The target is a CBS domain protein from Methylophaga, possibly just one domain of it: MMNVKEIMNTEVKAISPSTLVREAAQIMRDQDIGFLLIADENTLVGTITDRDIVTRGVSQVNDLSEISVDEVMTVKVLACHEENTIEEVATLMNEEQVQRMPVFNDENNLVGVVSIGDMAQHLNSVQVGQALKGIKEGVHTTH

The starting binder is an antibody Fv, with heavy and light variable domains: VH: QITLKESGPTLVKPTQTLTLTCTFSGFSDSNFAGSESWIRQPPGKALEWLALILSEGYSRNNPSLKSRLTVTKDTSKNQVVLTMTNMDPVDTATYYCARSELNLPFHYWGQGTLVTVSS VL: DIQMTQSPSSLSTSVGDRVTITCRASQGIDDALAWYQQKPGKAPKLLIYEASTLQSGVASRFSGSGSGTDFTFTISSLQPEDVATYFCQQYERLPYTFGQGTKLEIK

A model of the two together, with the target as the first chain:
């Protein structure tokens, strides 16, 4: 069984909760990513997406220049363990409707980040389809 | 098995400062996997979240009480301390400490301590 | 701040009945919604988190559903020991906020 630690991105880049929203947006633009982890040293405090910046920052304040990411971040964070199998994590991503998940070790240190894309080369098409189905349902609000 | 216990005065006069301590015992994991919060419940009313602390360097207070609250954590003693200034009779409530893992909701609660604010 | 509105505020029903309690958030909270049970003089007990995930050790007659702004808590068959007040809580954003509670009684 292939474990998440074998495929995860170990170059974890988190931003400080005091990082300005403008700076976070610049990181997202320059790295072509829509998601950042927010940590105080090794302690994960939240996540922020480009959607968070739009719906909680831009739409609600006149001036973003002094707004920090911890004012607009999502504080709920789902995580997996480095010894989890990629099948277990794909199932969890489907159930929780997420595309990315921070990875922790036995000492509760953040050791990586895994995405459905990272796992896709090692999963069958049914497993990938189930994970993507859950993510799409979470993104599309019910009307 | 993780347990939490609130300690401090049960009677406080208006304008005084309240100091409550939450002591964890029986935890087998690191202090790094979770956060502690203070939550209060006035008699017969809804719970109100007061503050959380994730590390000795990062905490957040409820904006409605921001200037009155200070939360500190001493990881060597397994303690979280709430300080609340300028107490008023409307602050009469049961005060709970609670712990969540990985920013999930509150799995562990102390028994609570009733703090009465009166002359 | 995200306001949490529960309905009904109280409910009286019979053992064995299906109980449904709703919670509405004033803003979208995805699935960051918890349900708690609180008995008189006791701290709240977590029953459900992430809107639908049953906490370990909690009876299977309890369930939750919903996402976004509208959430439902269900007891499939009410037992005598389920008499309590039930609260929802959002934890998508600070400040965390709670519903006002639903007091559940048996006729």

Numbering runs sequentially along each chain, and binder residues are always marked heavy or light. Every structure and binding outcome here is computed, not measured.

In the starting model, the heavy chain covers target V45 and F104, both on strands, and the acidic D40 and D70. The light chain gathers around a target loop carrying V75 and K76, and reaches target R56 on a helix. Each candidate modifies the best design so far.

Would Y to R at heavy position 58, with R to K at light position 93, be a gain or a loss for binding?

Result: A predicted loss. Heavy Y58, in CDR-H2, rests against target P17, D40 and V45 and hydrogen bonds to D70, while light R93 bonds to the backbone of target E71. Arginine may be a poor substitute for that flat ring, but the candidate cannot be placed reliably, so neither replacement can be singled out.

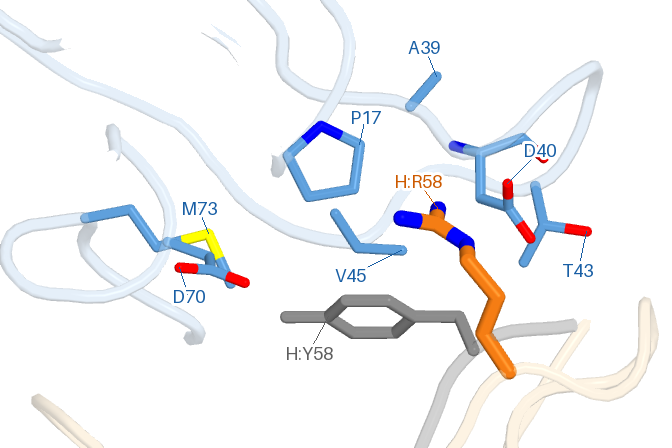
Heavy Y58 to R, overlaid on the earlier pose near target P17, D40, V45 and D70, with the old side chain gray, the new orange and target residues blue. These views use one predicted model apiece and draw its polar contacts as dashes; the text goes by what most predictions agree on, which may be fewer bonds.

Does a candidate with Q to Y at light position 27, E to D at light 92 and R to D at light 93 at least match the best design so far?

Result: No, it is predicted to fall short. Light Q27 only grazes target Q60, while light E92 forms a salt bridge with target R56 and light R93 lies against that same arginine. Removing the neighboring positive charge looks sensible, but with no dependable pose, the contacts cannot explain the decline.

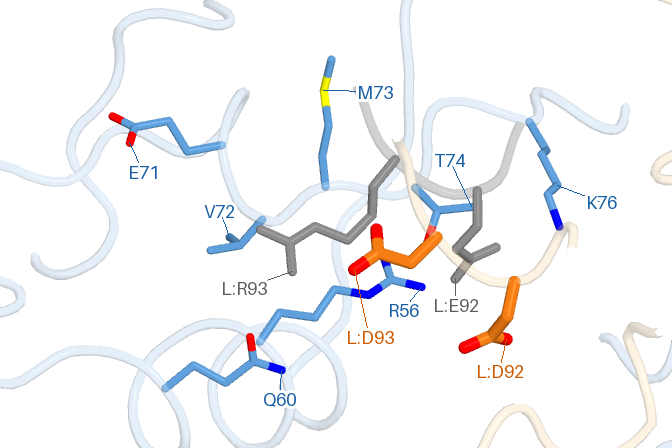
Light E92 to D and R93 to D, near target R56, E71 and T74.

How do D to W at light position 31 and E to H at light 92 affect the binder?

Result: The candidate is expected to underperform the starting design. The original acids pair with target K76 and R56, respectively. The new arrangement is uncertain, but giving up negative charge beside these basic residues is a plausible cost.

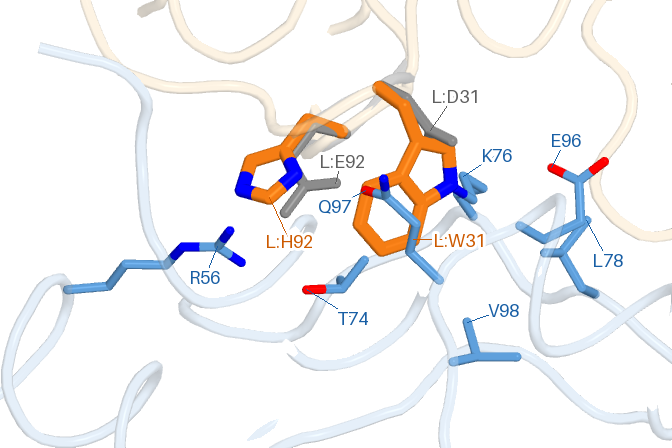
Light D31 to W and E92 to H, overlaid on the earlier pose near target R56, K76 and E96.

Is the binder stronger or weaker with A to K at light position 32 and R to Q at light 93?

Result: Weaker, by prediction. Small light A32 tucks against target K76, and light R93 lies along target R56. A lysine might crowd and repel target K76, though no trustworthy pose confirms this, and the glutamine could also contribute.

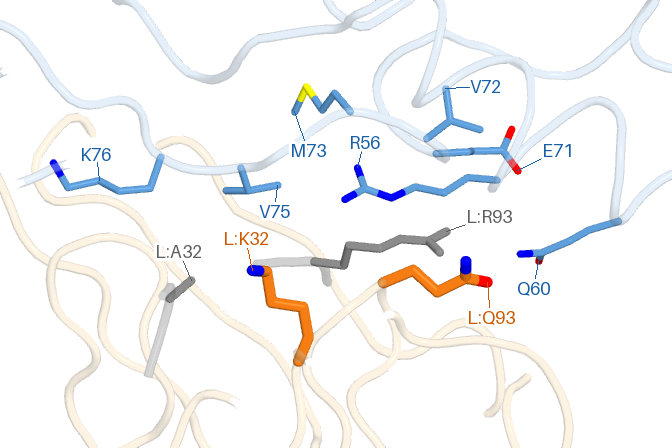
Light A32 to K and R93 to Q, near target R56, E71 and K76.

Would L to Y at heavy position 54 help or hurt binding?

Result: It is predicted to help, and it carries forward. The leucine in CDR-H2 touches target V45, whereas tyrosine spans both T43 and V45. Broader coverage of this strand apparently outweighs the side effects: heavy S55 loses its hydrogen bond to target D40, and heavy E56 comes near the similarly charged target E41.

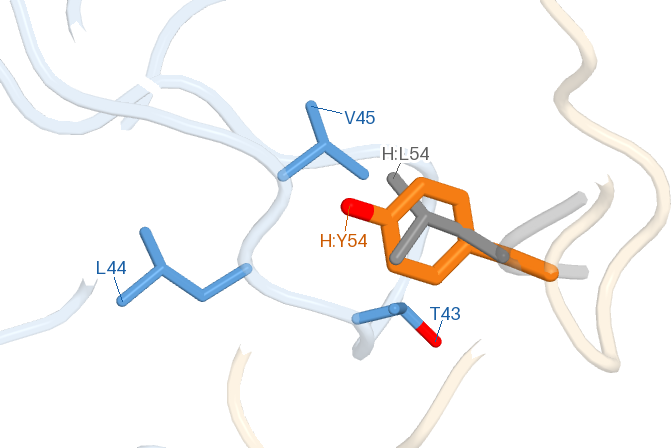
Heavy L54 to Y, beside target T43, L44 and V45.

Can D to T at light position 31, with Y to L at light 91, keep pace with the best design so far?

Result: No, its computed binding is weaker. Both original residues hold target K76, light D31 through charge and light Y91 through packing. An acid and an aromatic ring suit lysine's charged tip and hydrocarbon stem, so removing both may loosen that grip. The new contacts are unresolved.

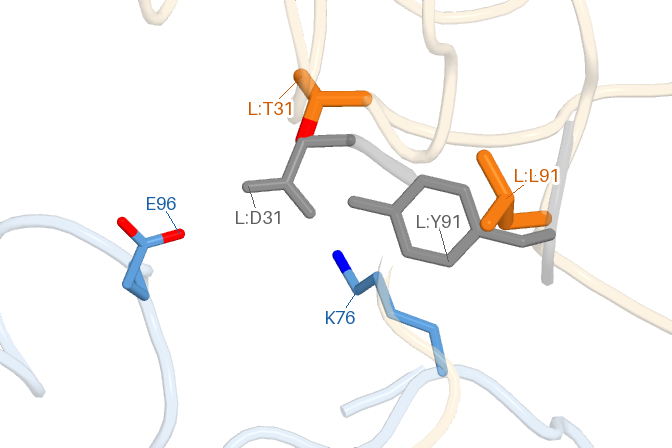
Light D31 to T and Y91 to L, near target K76 and E96.

What happens with Y to R at heavy position 54 and E to D at heavy 56?

Result: The candidate is expected to bind far worse. Heavy Y54 covers target T43 and V45, and heavy E56 hydrogen bonds to the backbone of target N42. Arginine may fit the strand poorly, and the shorter aspartate may miss that backbone, but without a reliable pose both ideas remain guesses.

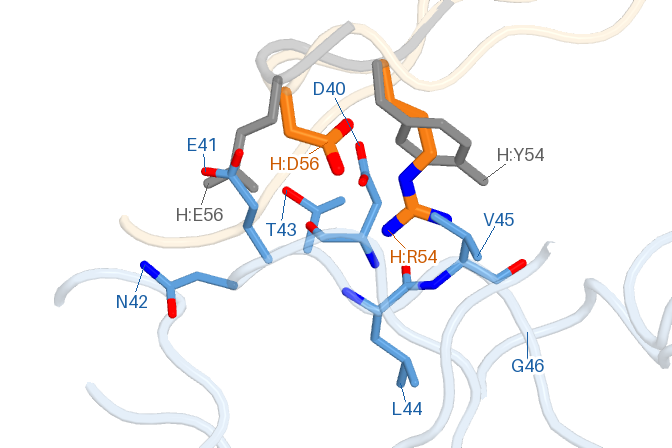
Heavy Y54 to R and E56 to D, overlaid on the earlier pose along target D40 through G46.

Do F to S at heavy position 32 and A to G at heavy 33 make a stronger binder or a weaker one?

Result: A stronger one in the prediction, and both replacements stay. The old CDR-H1 residues merely brush target N108. Serine now hydrogen bonds to target N109 and the backbone of N108, and heavy N31 settles against N108, although heavy N103 loses its bond to the target V75 backbone. Glycine still makes little contact, but may help the binder loop fit this polar patch.

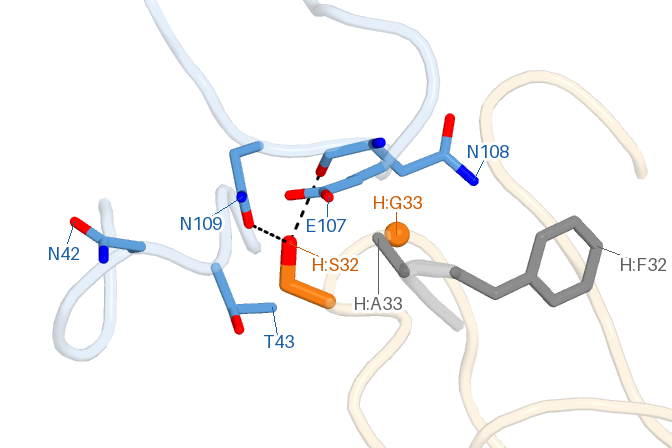
Heavy F32 to S and A33 to G, with the old binder overlaid on the new pose near target E107, N108 and N109.

Is G to N at heavy position 33, with Y to M at heavy 54, a gain or a loss?

Result: Neither, as predicted binding is about the same, and the pair is not kept. Asparagine bonds to the backbone of target N42 and L44 and touches T43 and F104. Methionine preserves the packing on target T43 and V45. The added contacts bring no evident net benefit.

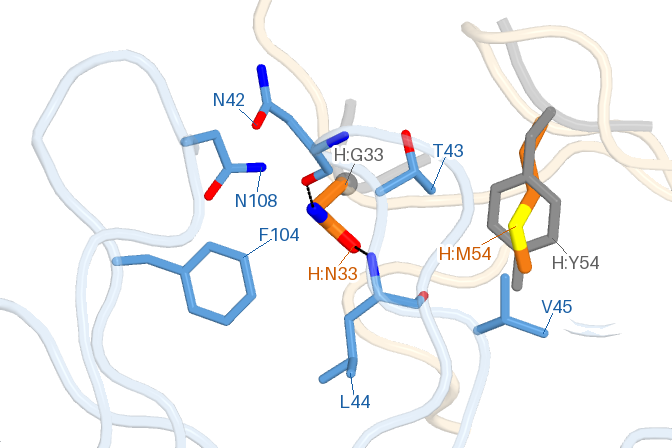
Heavy G33 to N and Y54 to M, near target N42, T43, V45 and F104.

With Y to D at heavy position 54, L to M at heavy 102 and E to V at light 50, is the candidate at least as good as the best design so far?

Result: Yes, it roughly matches it in the prediction, without displacing it. Aspartate keeps contact with target T43 but trades V45 for the like-charged D40. Methionine reaches target N108 as well as F104, while valine gives up a salt bridge to target K76. Elsewhere, heavy R60 gains a salt bridge to target D70, and CDR-H1 loosens around target N108. These shifts may cancel out.

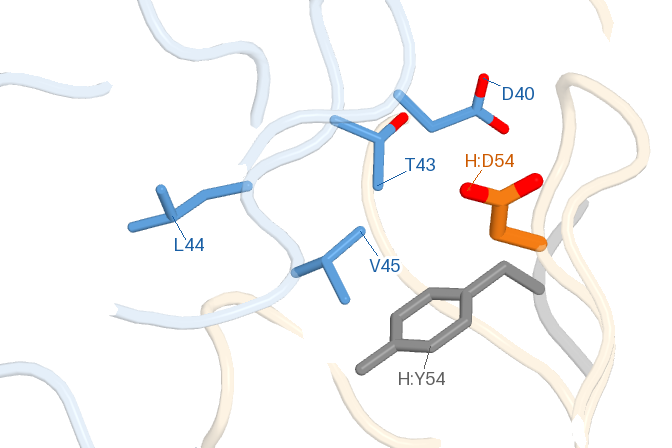
Heavy Y54 to D, near target D40, T43 and V45.

How does the binder fare with L to G at light position 94?

Result: It is expected to trail the best design so far. This CDR-L3 leucine sits against target V75, which glycine hardly reaches. Heavy E56 and Y58 pick up hydrogen bonds to target T43 and D40, but these apparently cannot make up for the missing hydrophobic contact.

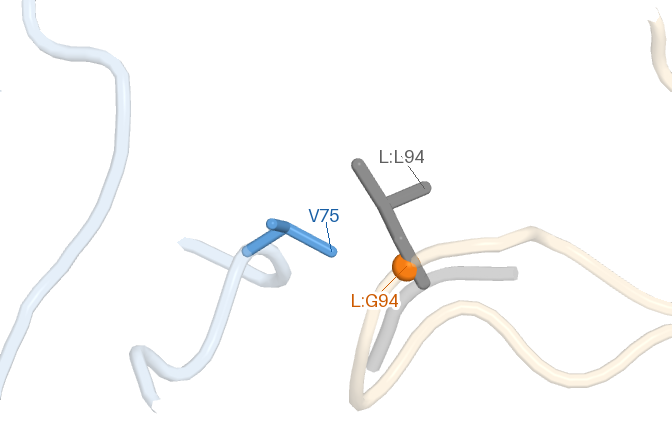
Light L94 to G, beside target V75.

Is binding stronger or weaker with R to K at heavy position 60, N to H at heavy 103 and E to D at light 92?

Result: Stronger, as modelled, and all three carry forward. Lysine exchanges a hydrogen bond to the target D70 backbone for a salt bridge with its side chain. Heavy N103 only skims the target in the preceding design, whereas histidine bonds to the backbone of target L44 and V75 and leans on V77. Light D92 retains the salt bridge to target R56 and the backbone bond to V75. The heavy chain contacts change most, but the credit cannot be divided.

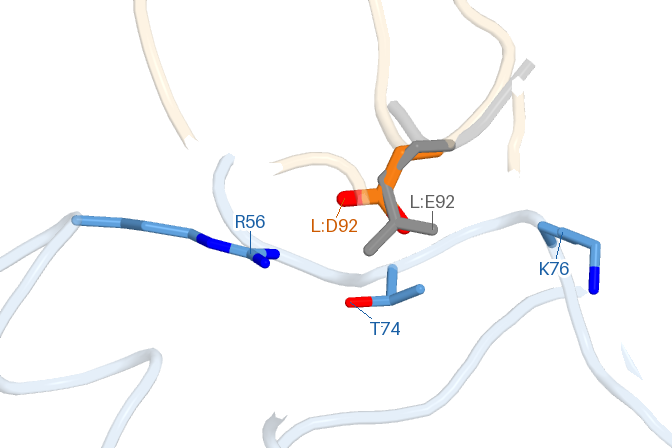
Light E92 to D, near target R56, T74 and K76.

Would Y to E at light position 91 and R to L at light 93 improve binding or reduce it?

Result: They are predicted to reduce it. Glutamate still touches target K76 but forms no salt bridge, so it may be a poor trade for the ring. Leucine removes the like charge beside target R56 and adds contact with V72. Elsewhere, light Q27 gains a hydrogen bond to target Q60, while heavy H103 loses its bond to the target L44 backbone.

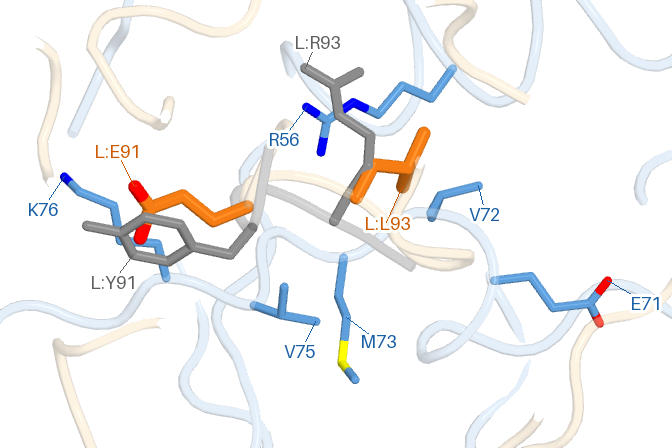
Light Y91 to E and R93 to L, near target R56, V72 and K76.

Does Y to N at heavy position 58, with Q to H at light 27, measure up to the best design so far?

Result: No, predicted binding falls far short. Asparagine contacts target S18 instead of the tyrosine's patch of P17, D40, V45 and D70, and histidine loses the faint touch on target Q60. The binder shifts: heavy Y54 leaves target T43 and V45 for the vacated patch, and light Y91 lets go of target K76. This suggests that heavy Y58 anchors the pose, though it is not changed alone.

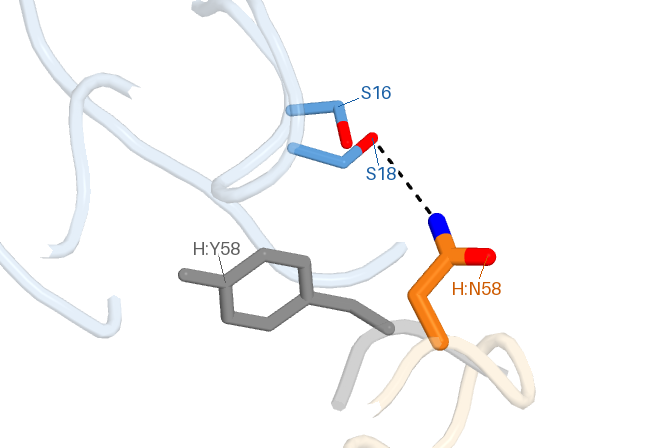
Heavy Y58 to N, with the old binder overlaid on the new pose near target S16 and S18.

What is the effect of E to T at heavy position 56 and H to N at heavy 103?

Result: The candidate is expected to outperform the best design so far, and both replacements stay. Glutamate makes only glancing contact around target D40 and E41, whereas threonine hydrogen bonds to D40 and rests on E41. A neutral hydroxyl plausibly suits this acidic spot better. The restored asparagine bonds to the backbone of target V45 and V75, rather than L44 and V75, and packs against V75 instead of V77.

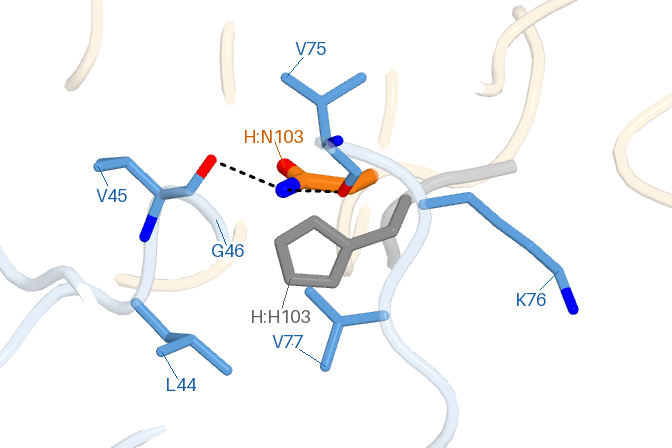
Heavy H103 to N, near target L44, V45, V75 and V77.

That candidate is the best overall, predicted to bind far better than the start. It carries heavy S32, G33, Y54, T56 and K60, plus light D92.

Its sequence is: VH: QITLKESGPTLVKPTQTLTLTCTFSGFSDSNSGGSESWIRQPPGKALEWLALIYSTGYSKNNPSLKSRLTVTKDTSKNQVVLTMTNMDPVDTATYYCARSELNLPFHYWGQGTLVTVSS VL: DIQMTQSPSSLSTSVGDRVTITCRASQGIDDALAWYQQKPGKAPKLLIYEASTLQSGVASRFSGSGSGTDFTFTISSLQPEDVATYFCQQYDRLPYTFGQGTKLEIK

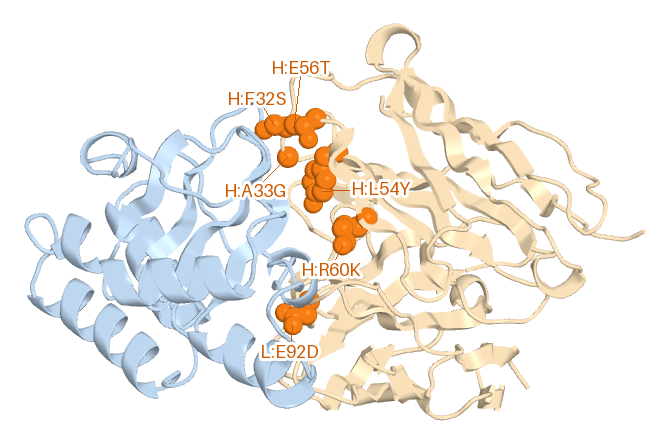
The whole final complex, with the target pale blue, the binder pale orange and side chains that differ from the start as orange spheres.

So what does this target want? On the heavy chain, the predictions favor tyrosine at 58 over target P17, D40, V45 and D70. Tyrosine also beats leucine at heavy 54, though methionine and aspartate hold level in combination with other replacements. The favored polar contacts come from small residues at heavy 32 and 33 beside target N108, threonine at heavy 56 for target D40, lysine at heavy 60 for target D70, and a side chain at heavy 103 that bonds to target backbone.

On the light chain, the predictions favor surrounding target K76 with acids at light 31 and 50, alanine at light 32 and tyrosine at light 91. An acid at light 92 meets target R56, while light L94 and Y96 cover target V75.

They disfavor stripping away the light 94 side chain. On the less direct evidence of combined replacements, they also disfavor losing the rings at heavy 58 or light 91, placing positive charge at heavy 54 or light 32, and replacing light R93, however awkward its charge looks beside target R56.